Interviewer: The binder covers a patch of 6,7-dimethyl-8-ribityllumazine synthase where a histidine-rich loop runs into a helix lined with aromatic and charged side chains.

The target's sequence is: MQPSAIDSKSKNHQGERVAFIQACWHKEIVDQSRKGFVAEMLAQGYQESEIDFFEVGGAFEIPLHAKLLAKSGRYAGIVAAGMVVDGGIYRHEFVAQSVISGLMQVQLETEVPVFSVVLTPHHFHAGEEHQKFFFEHFVHKGQEAAKTCADTLHKMRALRRSEPRAVAV

The starting design, an 83-residue helical minibinder, is: SNFVNWEELEASMKRLAYYIEEKGIEDPEEIADMMLDLADFEGAIFTEEQYEEIRERMIEIAEEVDDPDEMAERMVELVKEYQ

The two are predicted to dock like this:
């Protein structure tokens, strides 16, 4: 077996699965982040069949689903994508902070890393150039989440295996 | 509140400022709305009162600054003041 301490991230992920949880509200935008995420994970050497997709009604529901998926033992990492928009009863900043804090708590409690693409606009403007710019921007957000996911999973594999190897790449 | 990846925000603000120039977007309110939405999307958190205040200040920057690099820098620094 080849040493892999600084090897390609993709070569050492066999058997690891990732969960992608997405909120259905503003699905067109969230789908862009999923598109970017999948494309980058494939570029990193993952197979699309190694990613499981889950839909929830809104961003407020993401932390519980992430916890249940993390506790299942099936996933090396969890990606959470969704928009937090003013939800009526609660102020936007409270909802956004609660979702993000919940995701942080999940990863610390379960030791399964959680990667957030949770978007928190106060408003979602309808202007044509506005929509065009952000439509592409969310692809970038998905790509960045995938890069962070692959890098983190690689580093955690090394940390959990414990002993460093003497081979440089 | 403070989960902003400042490197990503800086890069994104620059991309947006150049997009604004490329498309000839001149309305300061539209520019401010795009910049503020970008800050929201990158993880900035504002109270409703802060949101209204920073929006007006972004309009002022959009009225005063034509250079995309300077605009991006000013917008990022403004977001930092509220975080």
């Amino acid at each position: 077996m080849q040493p892999s301490a600084i090897d390609s991230k993709s070569k050492n992920h066999q058997g690891e699965r990732v969960a992608f949880i997405q909120a259905c509200w503003h699905k067109e935008i969230v789908d862009q982040s999923r598109k970017g995420f999948v494309a980058e994970m494939l570029a990193q050497g993952y197979q699309e069949s190694e990613i499981d997709f889950f839909e929830v009604g809104g961003a407020f529901e993401i932390p519980l689903h992430a916890k249940l998926l993390a506790k299942s033992g099936r996933y090396a990492g969890i990606v959470a994508a969704g928009m937090v928009v003013d939800g009526g009863i609660y102020r936007h900043e409270f909802v956004a902070q609660s979702v993000i804090s919940g995701l942080m708590q999940v990863q610390l409690e379960t030791e399964v890393p959680v990667f957030s693409v949770v978007l928190t606009p106060h408003h979602f403007h309808a202007g044509e150039e506005h929509q065009k710019f952000f439509f592409e921007h969310f692809v970038h957000k998905g790509q960045e989440a995938a890069k962070t996911c692959a890098d983190t999973l690689h580093k955690m594999r090394a940390l959990r295996r414990s002993e460093p190897r003497a081979v440089a790449v | 509140s403070n989960f902003v990846n400042w490197e990503e925000l800086e890069a994104s603000m620059k991309r947006l400022a150049y997009y604004i120039e490329e498309k000839g977007i001149e309305d300061p309110e539209e520019i401010a709305d795009m910049m503020l939405d970008l800050a929201d999307f990158e993880g900035a958190i504002f109270t409703e009162e802060q949101y209204e205040e920073i929006r007006e200040r972004m309009i002022e920057i959009a009225e005063e600054v034509d250079d995309p690099d300077e605009m991006a820098e000013r917008m990022v620094e403004l977001v930092k003041e509220y975080q």

How are its mutations judged?

Designer: Each candidate is built from, and compared with, the best design so far, called the template. All structures and binding outcomes are computational estimates, and none has been measured.

Interviewer: Is predicted binding lower or higher after D40H and Y51Q?

Designer: Essentially the same, so the template stays. On the binder's second helix, H40 keeps a hydrogen bond to target H122 but loses hold of that residue's backbone and of target P121. Q51, on the third helix, also bonds to H122 and may compensate.

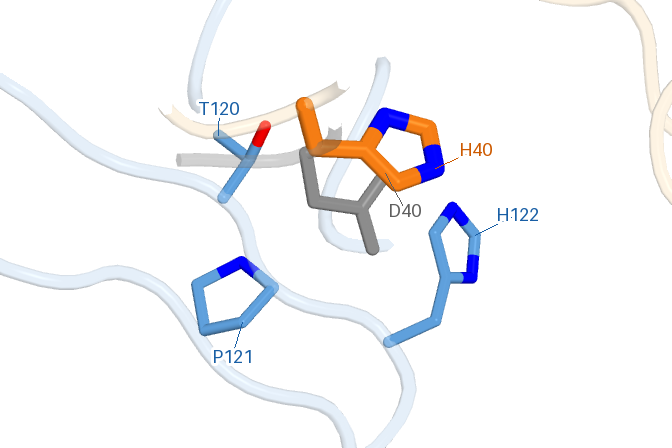
D40H beside target T120, P121 and H122, with the old side chain gray, the new one orange and target residues blue. Dashes in these pictures mark polar contacts in a single prediction; a bond that most other predictions lack is treated as absent in the text.

Interviewer: Should E8K with D37N and D40V be avoided?

Designer: Yes, predicted binding drops. K8, on the first helix, turns a like-charge approach to target E144 into a salt bridge. However, N37 gives up hydrogen bonds to target H125 and H130, and V40 those to H122, which may outweigh it.

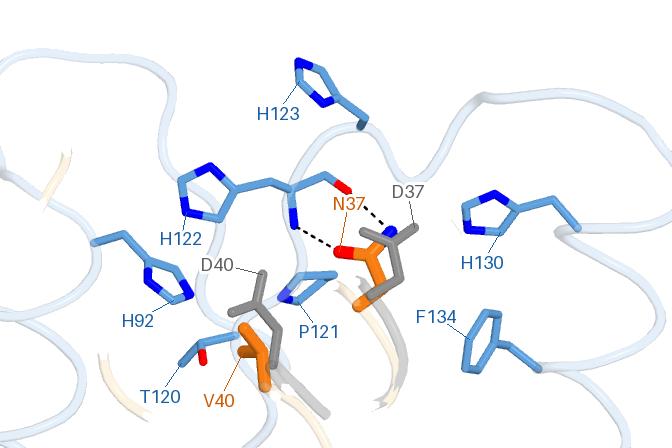
D37N and D40V near target T120, H122 and H130.

Interviewer: Tighter or looser after L38F, D40H and F41I?

Designer: Far looser, by prediction. All three alter the second helix's binding face, but the binder cannot be placed reliably, so contacts offer no explanation.

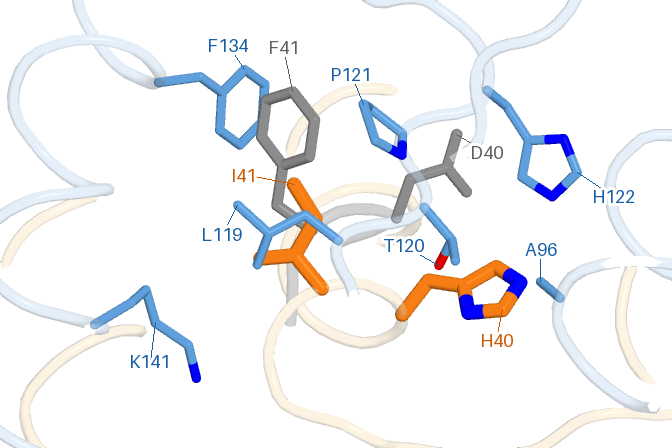
F41I and D40H near target P121, H122 and F134.

Interviewer: Do K23E, D40E and F41I lower or raise binding?

Designer: They are predicted to raise it, and this candidate becomes the template. I41 keeps phenylalanine's hydrophobic partners and adds target L119, while the longer E40 preserves the hydrogen bonds to target H122. E23 makes no lasting contact. Branched isoleucine may fit better, though no mutation can be credited alone.

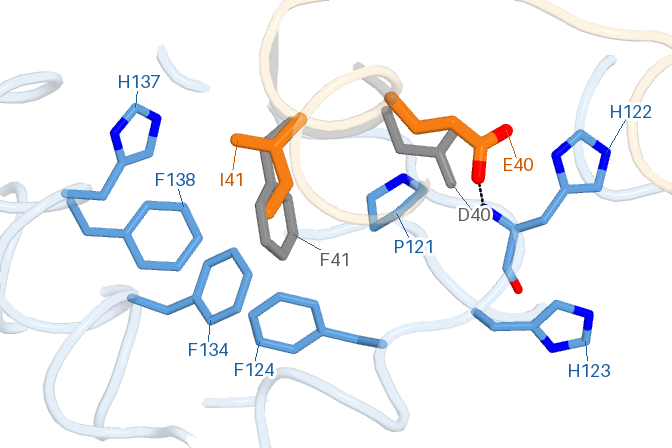
F41I and D40E among target P121, H122, F134 and F138.

Interviewer: Is R15Q with Y19I and E40L a combination to avoid?

Designer: Yes, computed binding falls sharply. Q15 and I19 still touch target F133, but the hydrogen bonds from position 19 to target H130 and from 40 to target H122 disappear. The binder shifts, perhaps because leucine cannot anchor it to the loop.

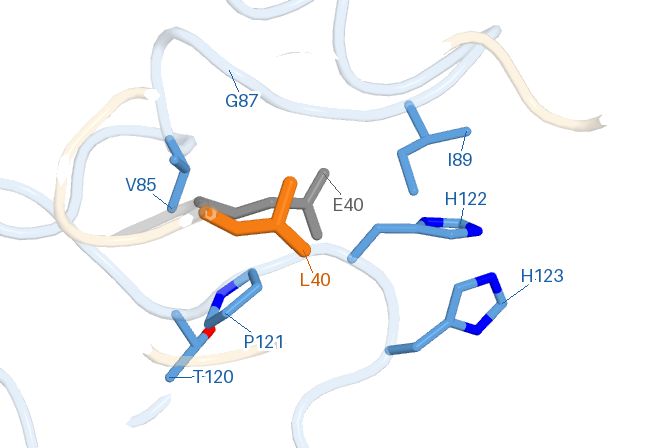
E40L near target I89, P121 and H122.

Interviewer: Tighter or looser with Y19F alone?

Designer: Neither, really, in the prediction, so tyrosine stays. Without its hydroxyl, this first-helix ring loses the hydrogen bond to target H130 and lies against E129, K132 and F133, apparently an even trade.

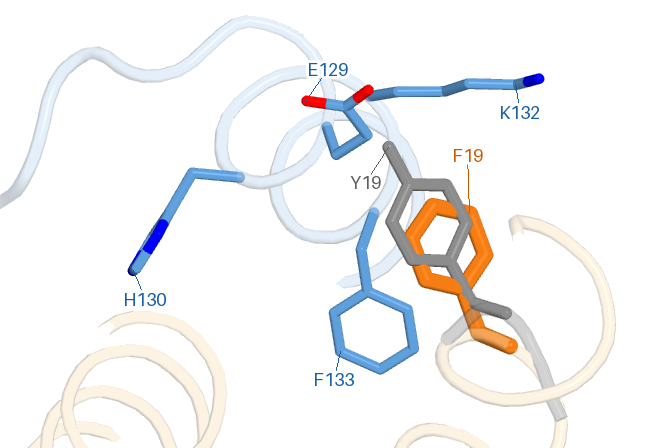
Y19F beside target E129, H130, K132 and F133.

Interviewer: Is binding lower or higher after Y19R?

Designer: Lower, as modelled. Arginine still touches target F133 and forms a salt bridge with E136, but leaves H130. An exposed charge pair may be a poor substitute for an aromatic ring here.

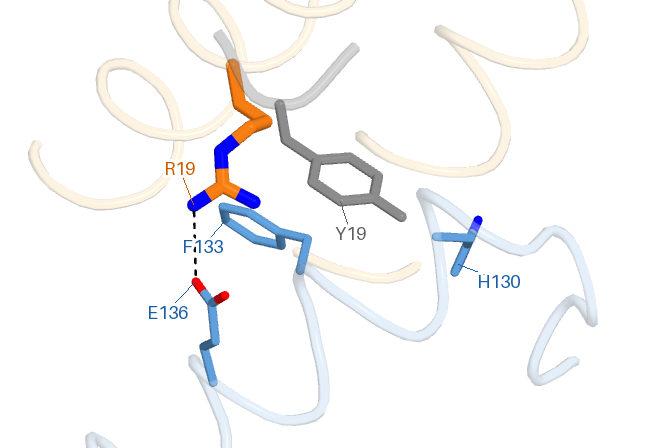
Y19R with target H130, F133 and E136.

Interviewer: Should one steer clear of D37L, L38V and I45H together?

Designer: Yes, expected binding drops. L37 reaches target P121 but forfeits a hydrogen bond to the backbone of A126, and the shorter V38 no longer meets target H137. Either loss could matter. H45, in a binder loop, finds no regular partner.

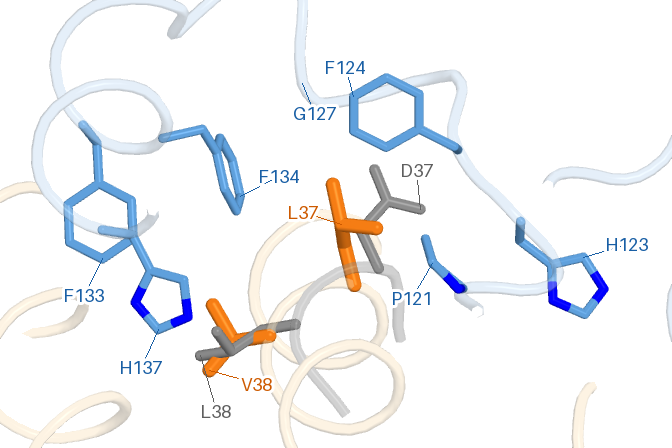
D37L and L38V near target P121, F134 and H137.

Interviewer: Do D37F and E48K tighten or loosen binding?

Designer: They tighten it in the prediction, and both join the template. F37 also forfeits that backbone bond, but spreads across target M83, P121, F124, H125, A126 and F134, plausibly burying more nonpolar surface. K48, on the third helix, only grazes target D86 and H122, though its reversed charge may contribute.

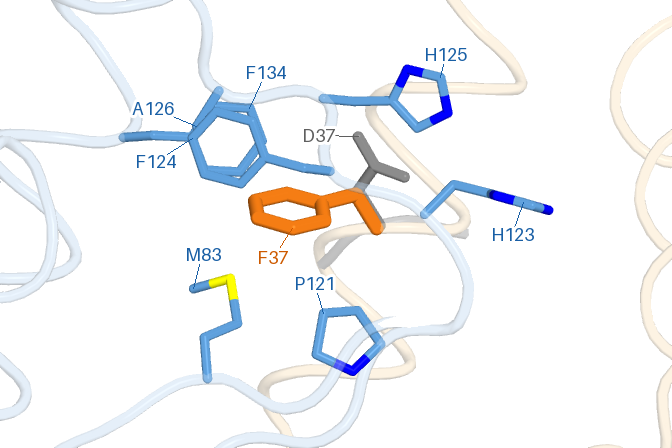
D37F among target M83, P121, F124 and F134.

Interviewer: Is affinity lower or higher with S12M and I41R?

Designer: Predicted affinity is far lower, and no dependable binding arrangement emerges. S12 was only at the fringe of the interface, whereas I41 sat among target L119, F134 and F138. Forcing a charge in there is a likely cause.

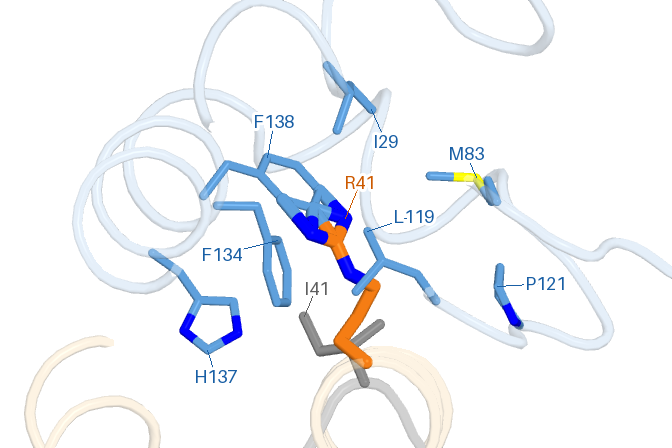
I41R near target L119, F134 and F138.

Interviewer: Should E30V and D33Q be avoided?

Designer: Not necessarily; the pair is predicted to be neutral and is not kept. On the second helix, V30 sheds both a like-charge approach to target E129 and a hydrogen bond to H130, which may cancel out. Q33 still rests against target H125.

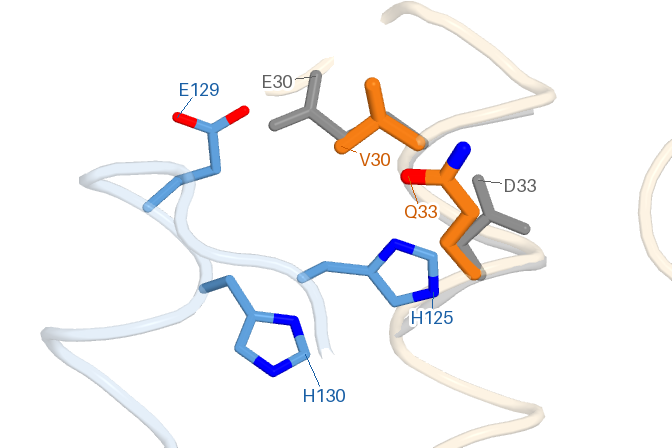
E30V and D33Q beside target H125, E129 and H130.

Interviewer: Tighter or looser after F37D, E40D and I41F?

Designer: Much looser, as computed. Restoring these starting residues costs position 37 its contact with target M83, P121 and F124, position 40 its contact with P121, and position 41 its contact with L119. That suggests hydrophobic coverage matters here.

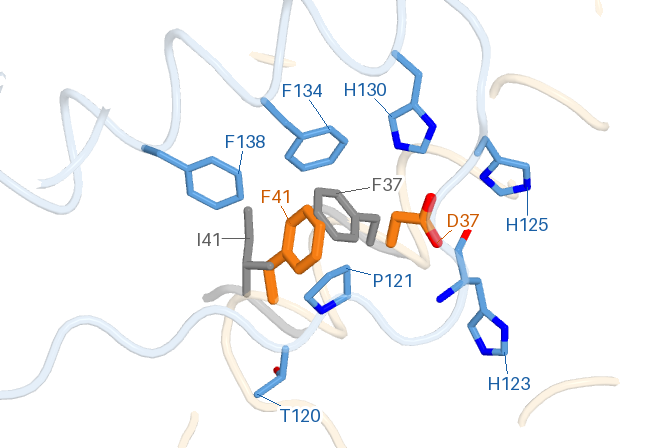
I41F and F37D near target P121, H130, F134 and F138.

Interviewer: Does E40K alone lower or raise binding?

Designer: It greatly lowers predicted binding. Lysine abandons target P121 and H122 for G87, and the binder moves. Unlike glutamate, its charged side chain cannot accept hydrogen bonds, which probably explains the lost grip on the loop.

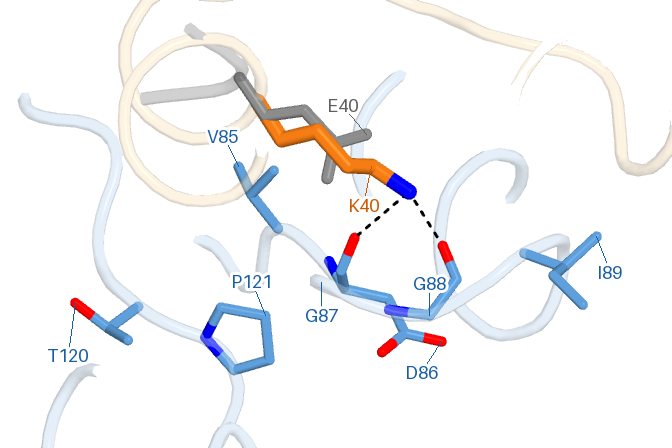
E40K near target D86, G87 and P121.

Interviewer: Is E42Y one to avoid?

Designer: Not necessarily; modelled binding hardly changes, and the template stands. On the second helix, tyrosine leans on target H137 in place of a hydrogen bond to it and a salt bridge to K141. Those polar links seem replaceable.

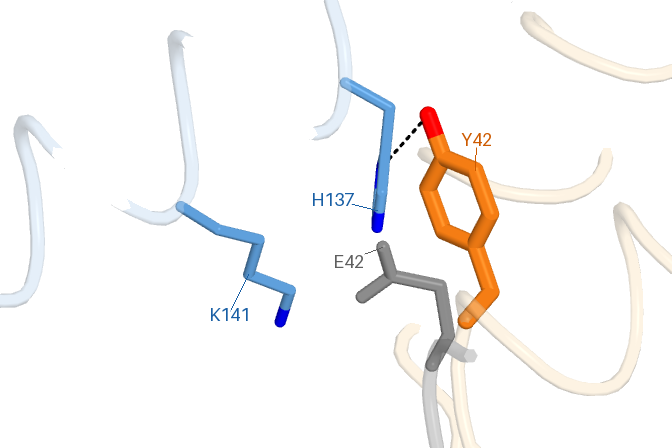
E42Y beside target H137 and K141.

Interviewer: Tighter or looser with Y19F, L38F and E40F?

Designer: Far looser, the prediction says. The binder's position is too uncertain to read contacts from. Losing E40's hydrogen bonds to target H122 is a reasonable suspect, as is extra bulk at 38.

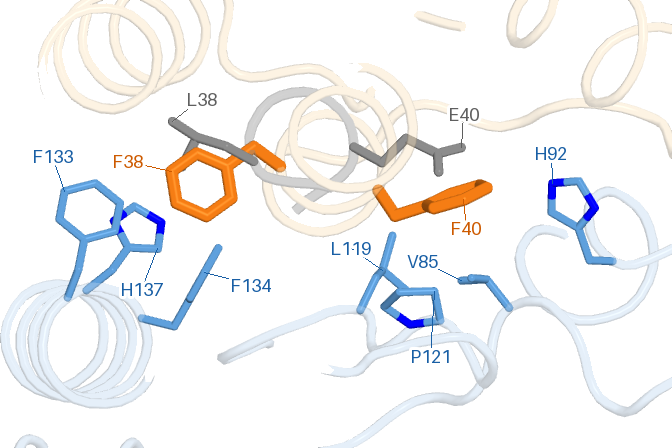
E40F and L38F near target P121, F134 and H137.

Interviewer: Is binding lower or higher with only Y19F on the current template?

Designer: Higher, by prediction, so it is carried forward. F19 again meets target E129, K132 and F133, and binder E49 gains a salt bridge to target R91. In this template Y19 had no hydrogen bond to target H130, so removing the hydroxyl may cost less than before.

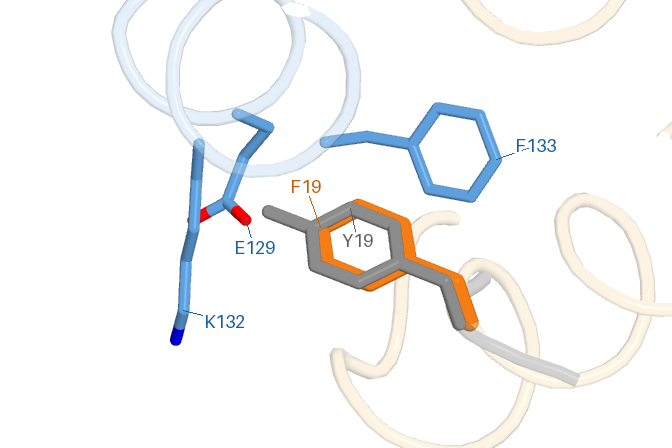
Y19F with target E129, K132 and F133.

Interviewer: Should F19L with L38W and K48G be avoided?

Designer: Yes, expected binding drops steeply. L19 loses target E129 and K132, and G48 removes the salt bridge that K48 now makes with target D86. W38 keeps leucine's partners and adds target F133, so the contacts do not show whether its bulk hurts.

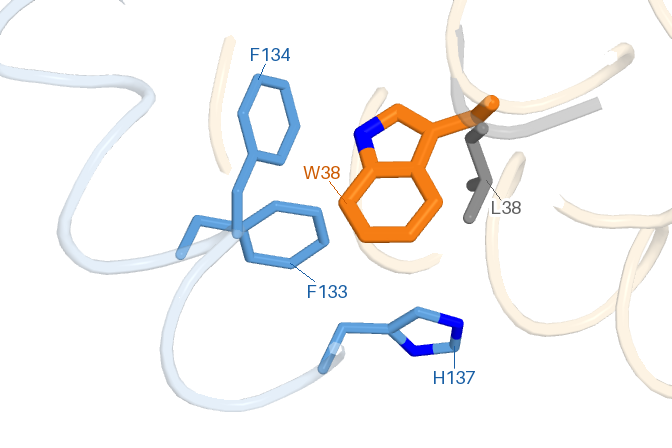
L38W beside target F133, F134 and H137.

Interviewer: Tighter or looser after F37M and E40H?

Designer: Much looser in the model. Methionine covers less than the ring did, losing target M83, H125, H130 and F138, while H40 touches target H122 without hydrogen bonding to it. Both may contribute.

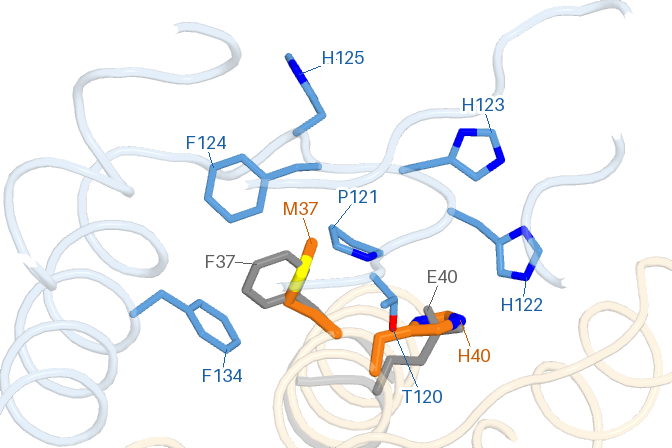
F37M and E40H near target P121, H122, F124 and F134.

Interviewer: Which design comes out best overall?

Designer: The one carrying Y19F, K23E, D37F, D40E, F41I and E48K. It is predicted to bind far better than the start, with a confidently modelled interface.

Its sequence is: SNFVNWEELEASMKRLAYFIEEEGIEDPEEIADMMLFLAEIEGAIFTKEQYEEIRERMIEIAEEVDDPDEMAERMVELVKEYQ

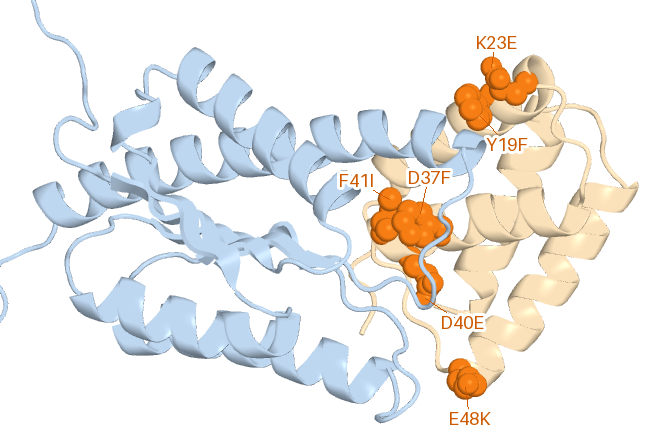
The final complex, with the target pale blue, the binder pale orange and side chains that differ from the start as orange spheres.

Interviewer: So what does this target want from a binder?

Designer: The predictions favor a helix that covers the hydrophobic patch around target P121, F124, F134 and F138, with phenylalanine at binder position 37, leucine at 38 and isoleucine at 41. Beside them, they favor glutamate at 40, hydrogen bonded to target H122 and its backbone. An aromatic ring at 19 suits target F133, with phenylalanine's edge over tyrosine depending on the template. Salt bridges from binder K48 and E49 to target D86 and R91 may help, while binder positions 30, 33 and 42 tolerate the changes tried.

They disfavor lysine at 40 and arginine at 19, each tested alone. Candidates with a hydrophobic residue at 40, arginine at 41, a smaller replacement for F37, or a larger or smaller one for L38 also fare worse, but those mutations come with others, so their individual blame is less certain.